# Designing a minibinder for the starvation-inducible DNA-binding protein of Kribbella

Target sequence: MERQAVGQELGPLLIELVDLALTAKQAHWNVSGMWFRQLHAQLDELADDVRLWSDDVAERLTTVGVAADARVETVAARTPFASFPSGSVDSTKVAPLIVERLSKVVENNQTRIEKLGAVDLVSQDLVLGITGGLQKHEWMFAAEQPGQQP

Starting binder sequence: MSEEAAELFEANEALSRLIKGATRAAERAAAGHHLSEEEEEEARRTYREMRKLLKELGVEGVDDMSDEELAQAAREARYKILKRLQELRKAQ

A model of the two together, with the target as the first chain:
């Protein structure tokens, strides 16, 4: 049954998106410094998009008969991301930390897209869309990094 | 953002909308439901625009593809766009 294959690909993606949504809000609340205005807005936009994408992923899982599991303890145990810094974080540090996370999900999604193409084209289309959106955010945040500007 | 990357993001968004339209058309056809004239026209428009965009992206053999082959080519084109965007990002 293709249900298990979809769960194996979308389950970890759900974890990554839930972590990223929380991290984006954490950074949004606590970013300071030179690029504050731009990053404050960009982080909230990222959080909003990722929250909606996580819901889409969770709903696809349940539609194919796989329970979605993004309880805080599950996310903490399974996230591939290192902890985001506590407290106030300078904008020059926030952007690279966000880009690193976005890049990781995009890389992981390349394999997910390939595998889903063999088992569930609807899930593949969903991950293709999420990946494109994540890459757009990645490019926007990379433009805010010191030394990345032309 | 480079001009190439901007064009690729635009193409990716356009393909997203067209793939969704093709999926709806395929689901309606598979369900055996009687299609309205509006639904039939929507499907024809979706595949016509998909052919146009795939040709602009350099995909070969588009005019010889069935609707199902066209939708799959669009998914493959989209994946290639995302990989190209990743390459452009790494080249920074």
């Amino acid at each position: 049954m293709e249900r298990q294959a979809v769960g194996q690909e979308l389950g970890p993606l759900l974890i990554e998106l839930v972590d990223l949504a929380l991290t984006a809000k954490q950074a949004h609340w606590n970013v300071s410094g030179m690029w504050f205005r731009q990053l404050h807005a960009q982080l909230d936009e990222l959080a909003d998009d990722v929250r909606l994408w996580s819901d889409d992923v969770a709903e696809r899982l349940t539609t194919v008969g796989v329970a979605a599991d993004a309880r805080v303890e599950t996310v903490a145990a399974r996230t591939p991301f290192a902890s985001f810094p506590s407290g106030s974080v300078d904008s020059t540090k926030v952007a690279p930390l966000i880009v690193e996370r976005l890049s990781k999900v995009v890389e992981n999604n390349q394999t997910r897209i390939e595998k889903l193409g063999a088992v569930d084209l609807v899930s593949q289309d969903l991950v293709l869309g999420i990946t494109g959106g994540l890459q757009k955010h990645e490019w926007m945040f990379a433009a805010e990094q010191p030394g990345q500007q032309p | 953002m480079s001009e190439e990357a901007a064009e690729l993001f635009e193409a990716n968004e356009a393909l997203s909308r067209l793939i969704k339209g093709a999926t709806r058309a395929a689901e309606r056809a598979a369900a055996g439901h009687h299609l309205s004239e509006e639904e039939e026209e929507e499907a024809r428009r979706t595949y016509r625009e998909m052919r146009k965009l795939l040709k602009e992206l350099g995909v070969e053999g588009v005019d010889d593809m069935s609707d199902e082959e066209l939708a799959q080519a669009a998914r493959e084109a989209r994946y290639k766009i995302l990989k190209r965007l990743q390459e452009l990002r790494k080249a920074q």

Every structure and outcome described here is a computational prediction, not a measurement.

## Trial 1

Problem: How does the starting binder fare with K83->R and R89->L?

Solution: The calculation strongly disfavors the pair. On the binder's third helix, L89 still lies against target E138 and W139, but gives up arginine's salt bridge to E138 and its contact with A142. Binder position 83 only grazes target Q110 either way, so leaving E138 without a positive partner is the likelier cost.

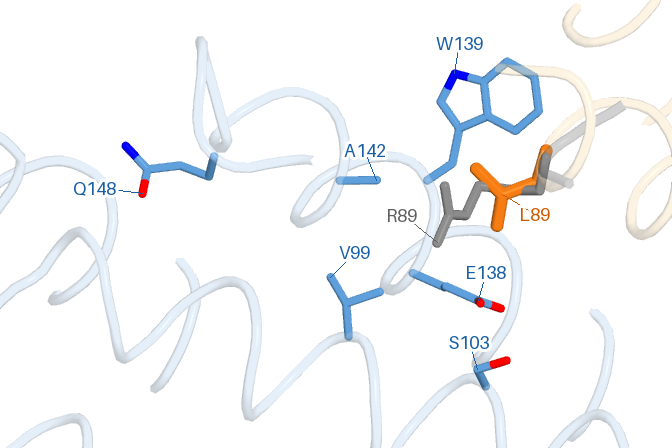
R89->L near target E138, W139 and A142, with the old side chain gray, the new one orange and target residues blue. Dashes in these pictures mark polar contacts in a single prediction; only those that persist from model to model count as bonds in the text.

## Trial 2

Problem: What happens with F9->D, L82->N, Q86->N and R89->M?

Solution: The set is heavily disfavored. No reliable bound arrangement emerges, so the new contacts are unknown. In the current lead, F9 on the first helix covers target Q135, K136 and W139, while L82 on the third meets target L128, T131 and Q135. Small polar side chains plausibly fill these sites poorly.

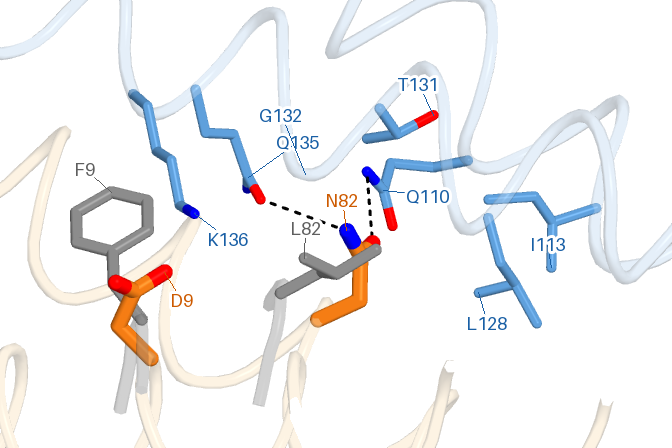
L82->N and F9->D near target L128, T131, Q135 and K136.

## Trial 3

Problem: Do M1->W, I19->H, R78->P and Y79->F help?

Solution: The calculation disfavors them by a wide margin. Binder W1 spreads onto target K136 and M140, but H19 makes no lasting contact, and F79 lacks the hydroxyl for tyrosine's hydrogen bonds to target Q110 and E114. Binder R75 also loses its salt bridge to target D125. Although P78 still touches target L128, proline may distort the third helix.

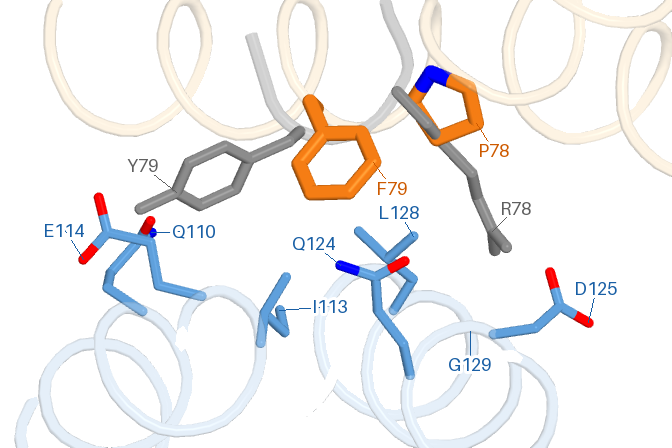
Y79->F and R78->P near target Q110, I113, E114 and L128.

## Trial 4

Problem: What is the effect of F9->N with N12->S?

Solution: This pair is sharply disfavored. Neither new side chain holds on to the target. Binder N12 only brushes target G132 to begin with, so removing the F9 ring from target Q135, K136 and W139 probably matters more.

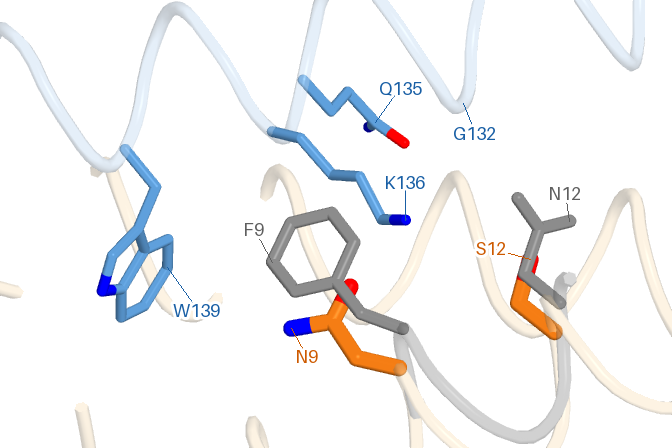
F9->N and N12->S near target G132, Q135, K136 and W139.

## Trial 5

Problem: How do E13->Q and R75->A compare with the current lead?

Solution: They are strongly disfavored. The neutral replacements break binder E13's salt bridge to target K136 and binder R75's to target D125, and alanine no longer reaches target L121. Binder R78 picks up D125, apparently without making good the loss.

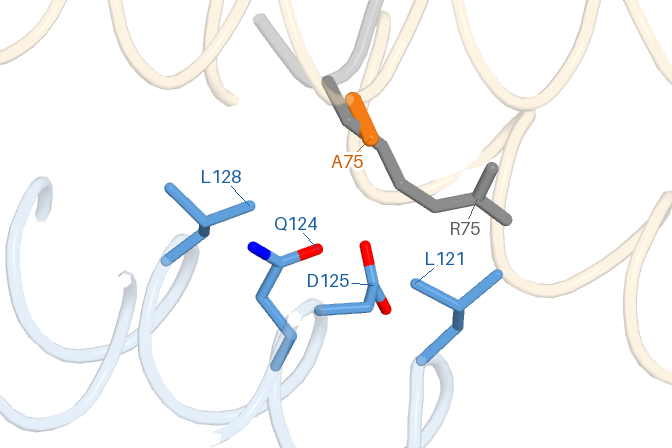
R75->A near target L121, Q124, D125 and L128.

## Trial 6

Problem: What follows from N12->L, K83->E and R89->F?

Solution: The calculation comes down heavily against them. Binder L12 settles on target G132 and F89 keeps arginine's packing, but the salt bridge to target E138 disappears. Binder E83 makes no stable contact, and Y79 loses its hold on target Q110 and its packing against E114. Packing at 89 seems insufficient to offset these losses.

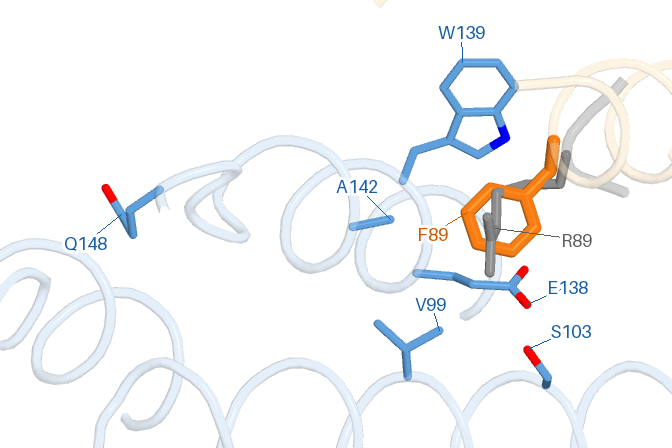
R89->F near target E138, W139 and A142.

## Trial 7

Problem: How does the binder respond to F9->L, E13->R, R78->E and R89->Q?

Solution: The combination is greatly disfavored. Binder R13 puts a positive charge beside target K136, likely turning attraction into repulsion. Binder L9 loses target Q135, while Q89 loses target A142 and the bridge to E138. Binder E78 still rests on target L128, so the other replacements offer clearer explanations.

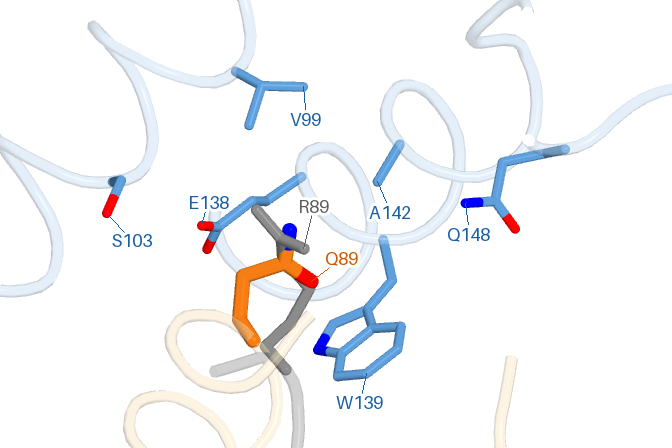
R89->Q near target E138, W139 and A142.

## Trial 8

Problem: What comes of N12->Q, T23->S, Q86->R and R89->Y?

Solution: The calculation favors this set, which becomes the current lead. Binder R86 reaches farther than glutamine, lying against target V106 and forming salt bridges with E107 and E138. Binder Y89 keeps the packing on target E138, W139 and A142, while Q12 and S23 make only glancing contact. R86 may take over the charge pairing that earlier replacements at 89 give up, though no replacement is tested alone.

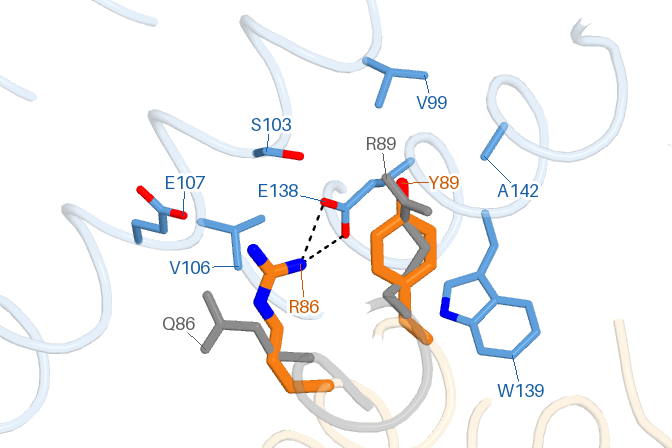
R89->Y and Q86->R near target V106, E107, E138 and W139.

## Trial 9

Problem: How does the current lead take A5->F, R75->Y, R78->T and R86->W?

Solution: These are strongly disfavored, and the prediction finds no dependable placement on the target. They remove binder arginines that pair with target D125, E107 and E138, a plausible cause. Binder F5 might also crowd target W139, where alanine fits.

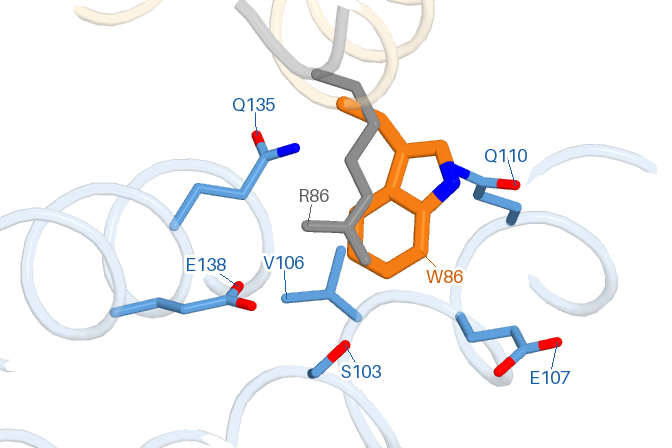
R86->W near target V106, E107 and E138.

## Trial 10

Problem: What do F9->L and I19->L do?

Solution: The calculation disfavors them by a large margin. Binder L19 rests on target D125 just as isoleucine does, but L9 retains only target K136, losing Q135 and W139. This suggests that being hydrophobic is not enough at 9, where a broad ring spans the site.

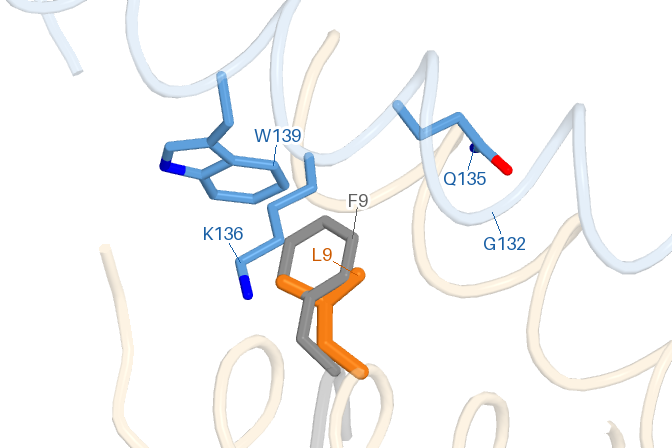
F9->L near target Q135, K136 and W139.

## Trial 11

Problem: Are F9->Y, Y79->W and L82->T an improvement?

Solution: The trio is disfavored. Binder Y9 keeps the ring's packing and adds a hydrogen bond to the backbone of target Q135, W79 adds contact with target Q110, and T82 preserves leucine's contacts. However, binder R75 lets go of target D125, and binder L88 of target W139. The larger rings may shift the binder enough to cost these contacts.

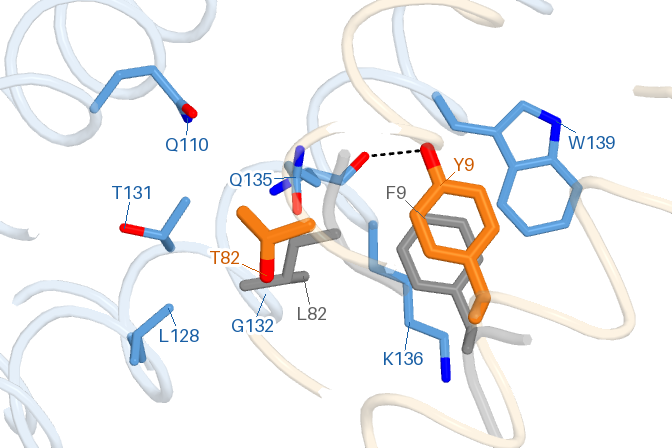
F9->Y and L82->T near target L128, Q135, K136 and W139.

## Trial 12

Problem: What changes with M1->L and I19->R?

Solution: The calculation is essentially indifferent, so the current lead stays. At the binder's N-terminus, leucine meets target W139 as methionine does. Binder R19 gains a salt bridge to target D125 while R75 loses its own, which looks like an even exchange.

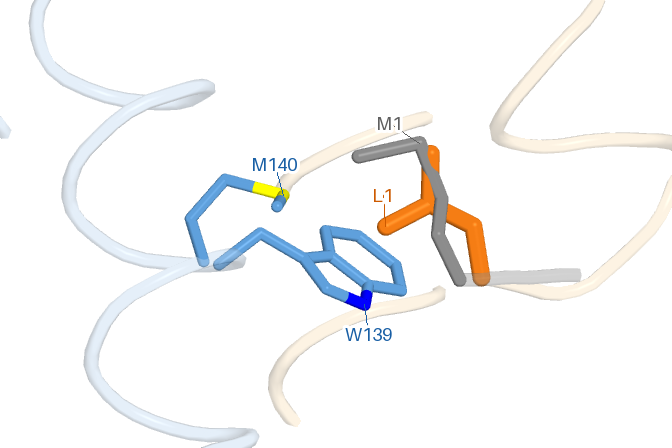
M1->L near target W139 and M140.

## Trial 13

Problem: How do E41->R and D63->E fare?

Solution: They are neither favored nor disfavored, and are not kept. Binder positions 41, on the second helix, and 63, in a loop, have no sustained target contact before or after, which probably explains why even a charge reversal matters little.

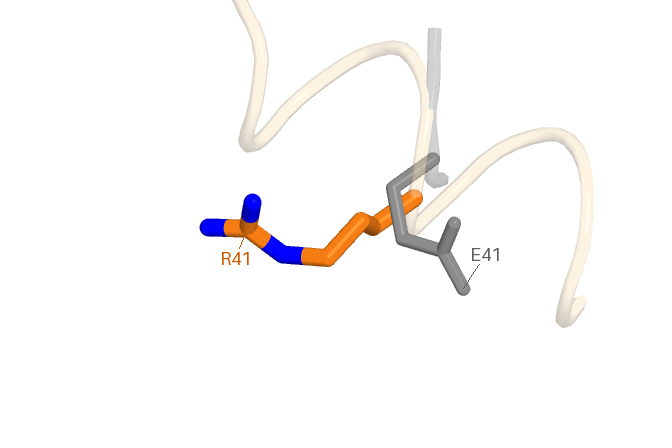
E41->R, with no target residue near enough to draw.

## Trial 14

Problem: What results from R28->K, D63->E and Y79->I?

Solution: This set is favored and becomes the current lead. Binder I79 meets target I113 and L128 as tyrosine does, while K28 and E63 stay off the target. Binder R75 regains target L121, and binder Q12 hydrogen-bonds to the backbone of target L128. A compact branched side chain may suit this hydrophobic patch, but the contacts do not settle the cause.

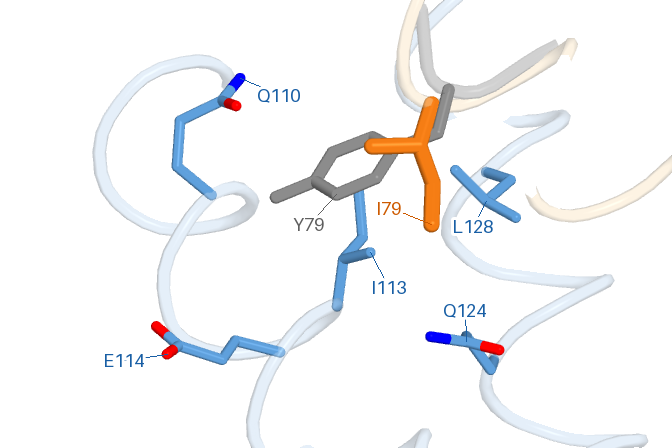
Y79->I near target I113, Q124 and L128.

## Trial 15

Problem: What is the outcome of S16->T with R78->M?

Solution: The calculation favors both together, and they join the current lead. Binder T16 has an extra methyl group and now sits against target G129, whose lack of a side chain leaves room. Binder M78 gives up arginine's salt bridge and backbone hydrogen bond to target D125, but keeps target L128, a natural partner for a flexible nonpolar chain. Binder S23 now hydrogen-bonds to target D125, binder E27 pairs with target R60, and binder Q12 trades its hydrogen bond for packing on target G132. The first helix may be seated more closely.

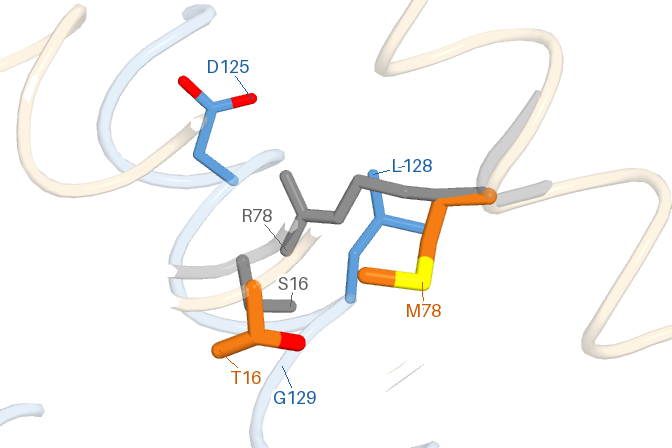
R78->M and S16->T near target D125, L128 and G129.

## Trial 16

Problem: What do A29->R and V62->A contribute?

Solution: The calculation shows no real preference, and the current lead is unchanged. Neither binder position, on the first helix and in a loop respectively, engages the target with either side chain.

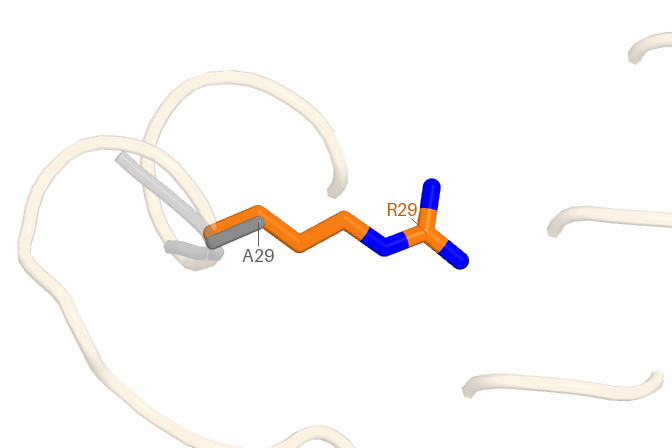
A29->R, with no target residue within drawing range.

## The final design

The best design comes from trial 15 and carries N12->Q, S16->T, T23->S, R28->K, D63->E, R78->M, Y79->I, Q86->R and R89->Y. The calculation strongly favors it over the start and models its interface with confidence.

Final binder sequence: MSEEAAELFEAQEALTRLIKGASRAAEKAAAGHHLSEEEEEEARRTYREMRKLLKELGVEGVEDMSDEELAQAAREAMIKILKRLRELYKAQ

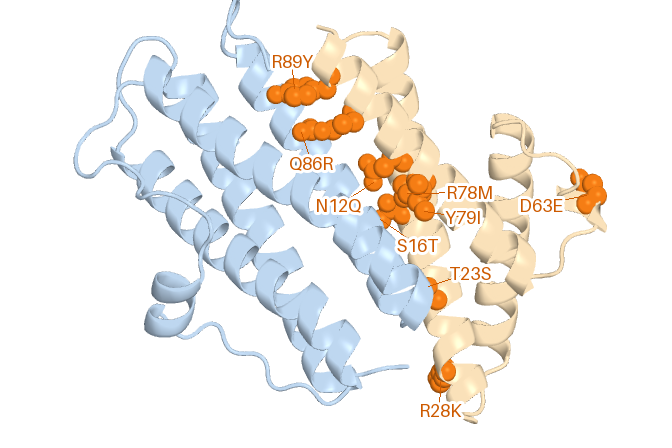
The final complex, with the target pale blue, the binder pale orange and side chains that differ from the start as orange spheres.

## What this target wants

The predictions favor an interface carried by the binder's first and third helices. Target W139 gathers binder M1, A5, F9, L88, Y89 and Q92, with phenylalanine preferred at 9. Around target L128 and I113, the favored design uses nonpolar M78, I79 and L82. Modest side chains at binder 12 and 16 lie against target G132 and G129.

Complementary charges surround this packing: binder E13 with target K136, E27 with R60, R75 with D125, and R86 with E138. Binder I19 and S23 also meet target D125.

The predictions argue against shrinking F9, putting a positive charge at 13 or proline at 78, and leaving target E138 or D125 without a positive partner. These lessons are inferred from grouped replacements, so each position's own share remains uncertain.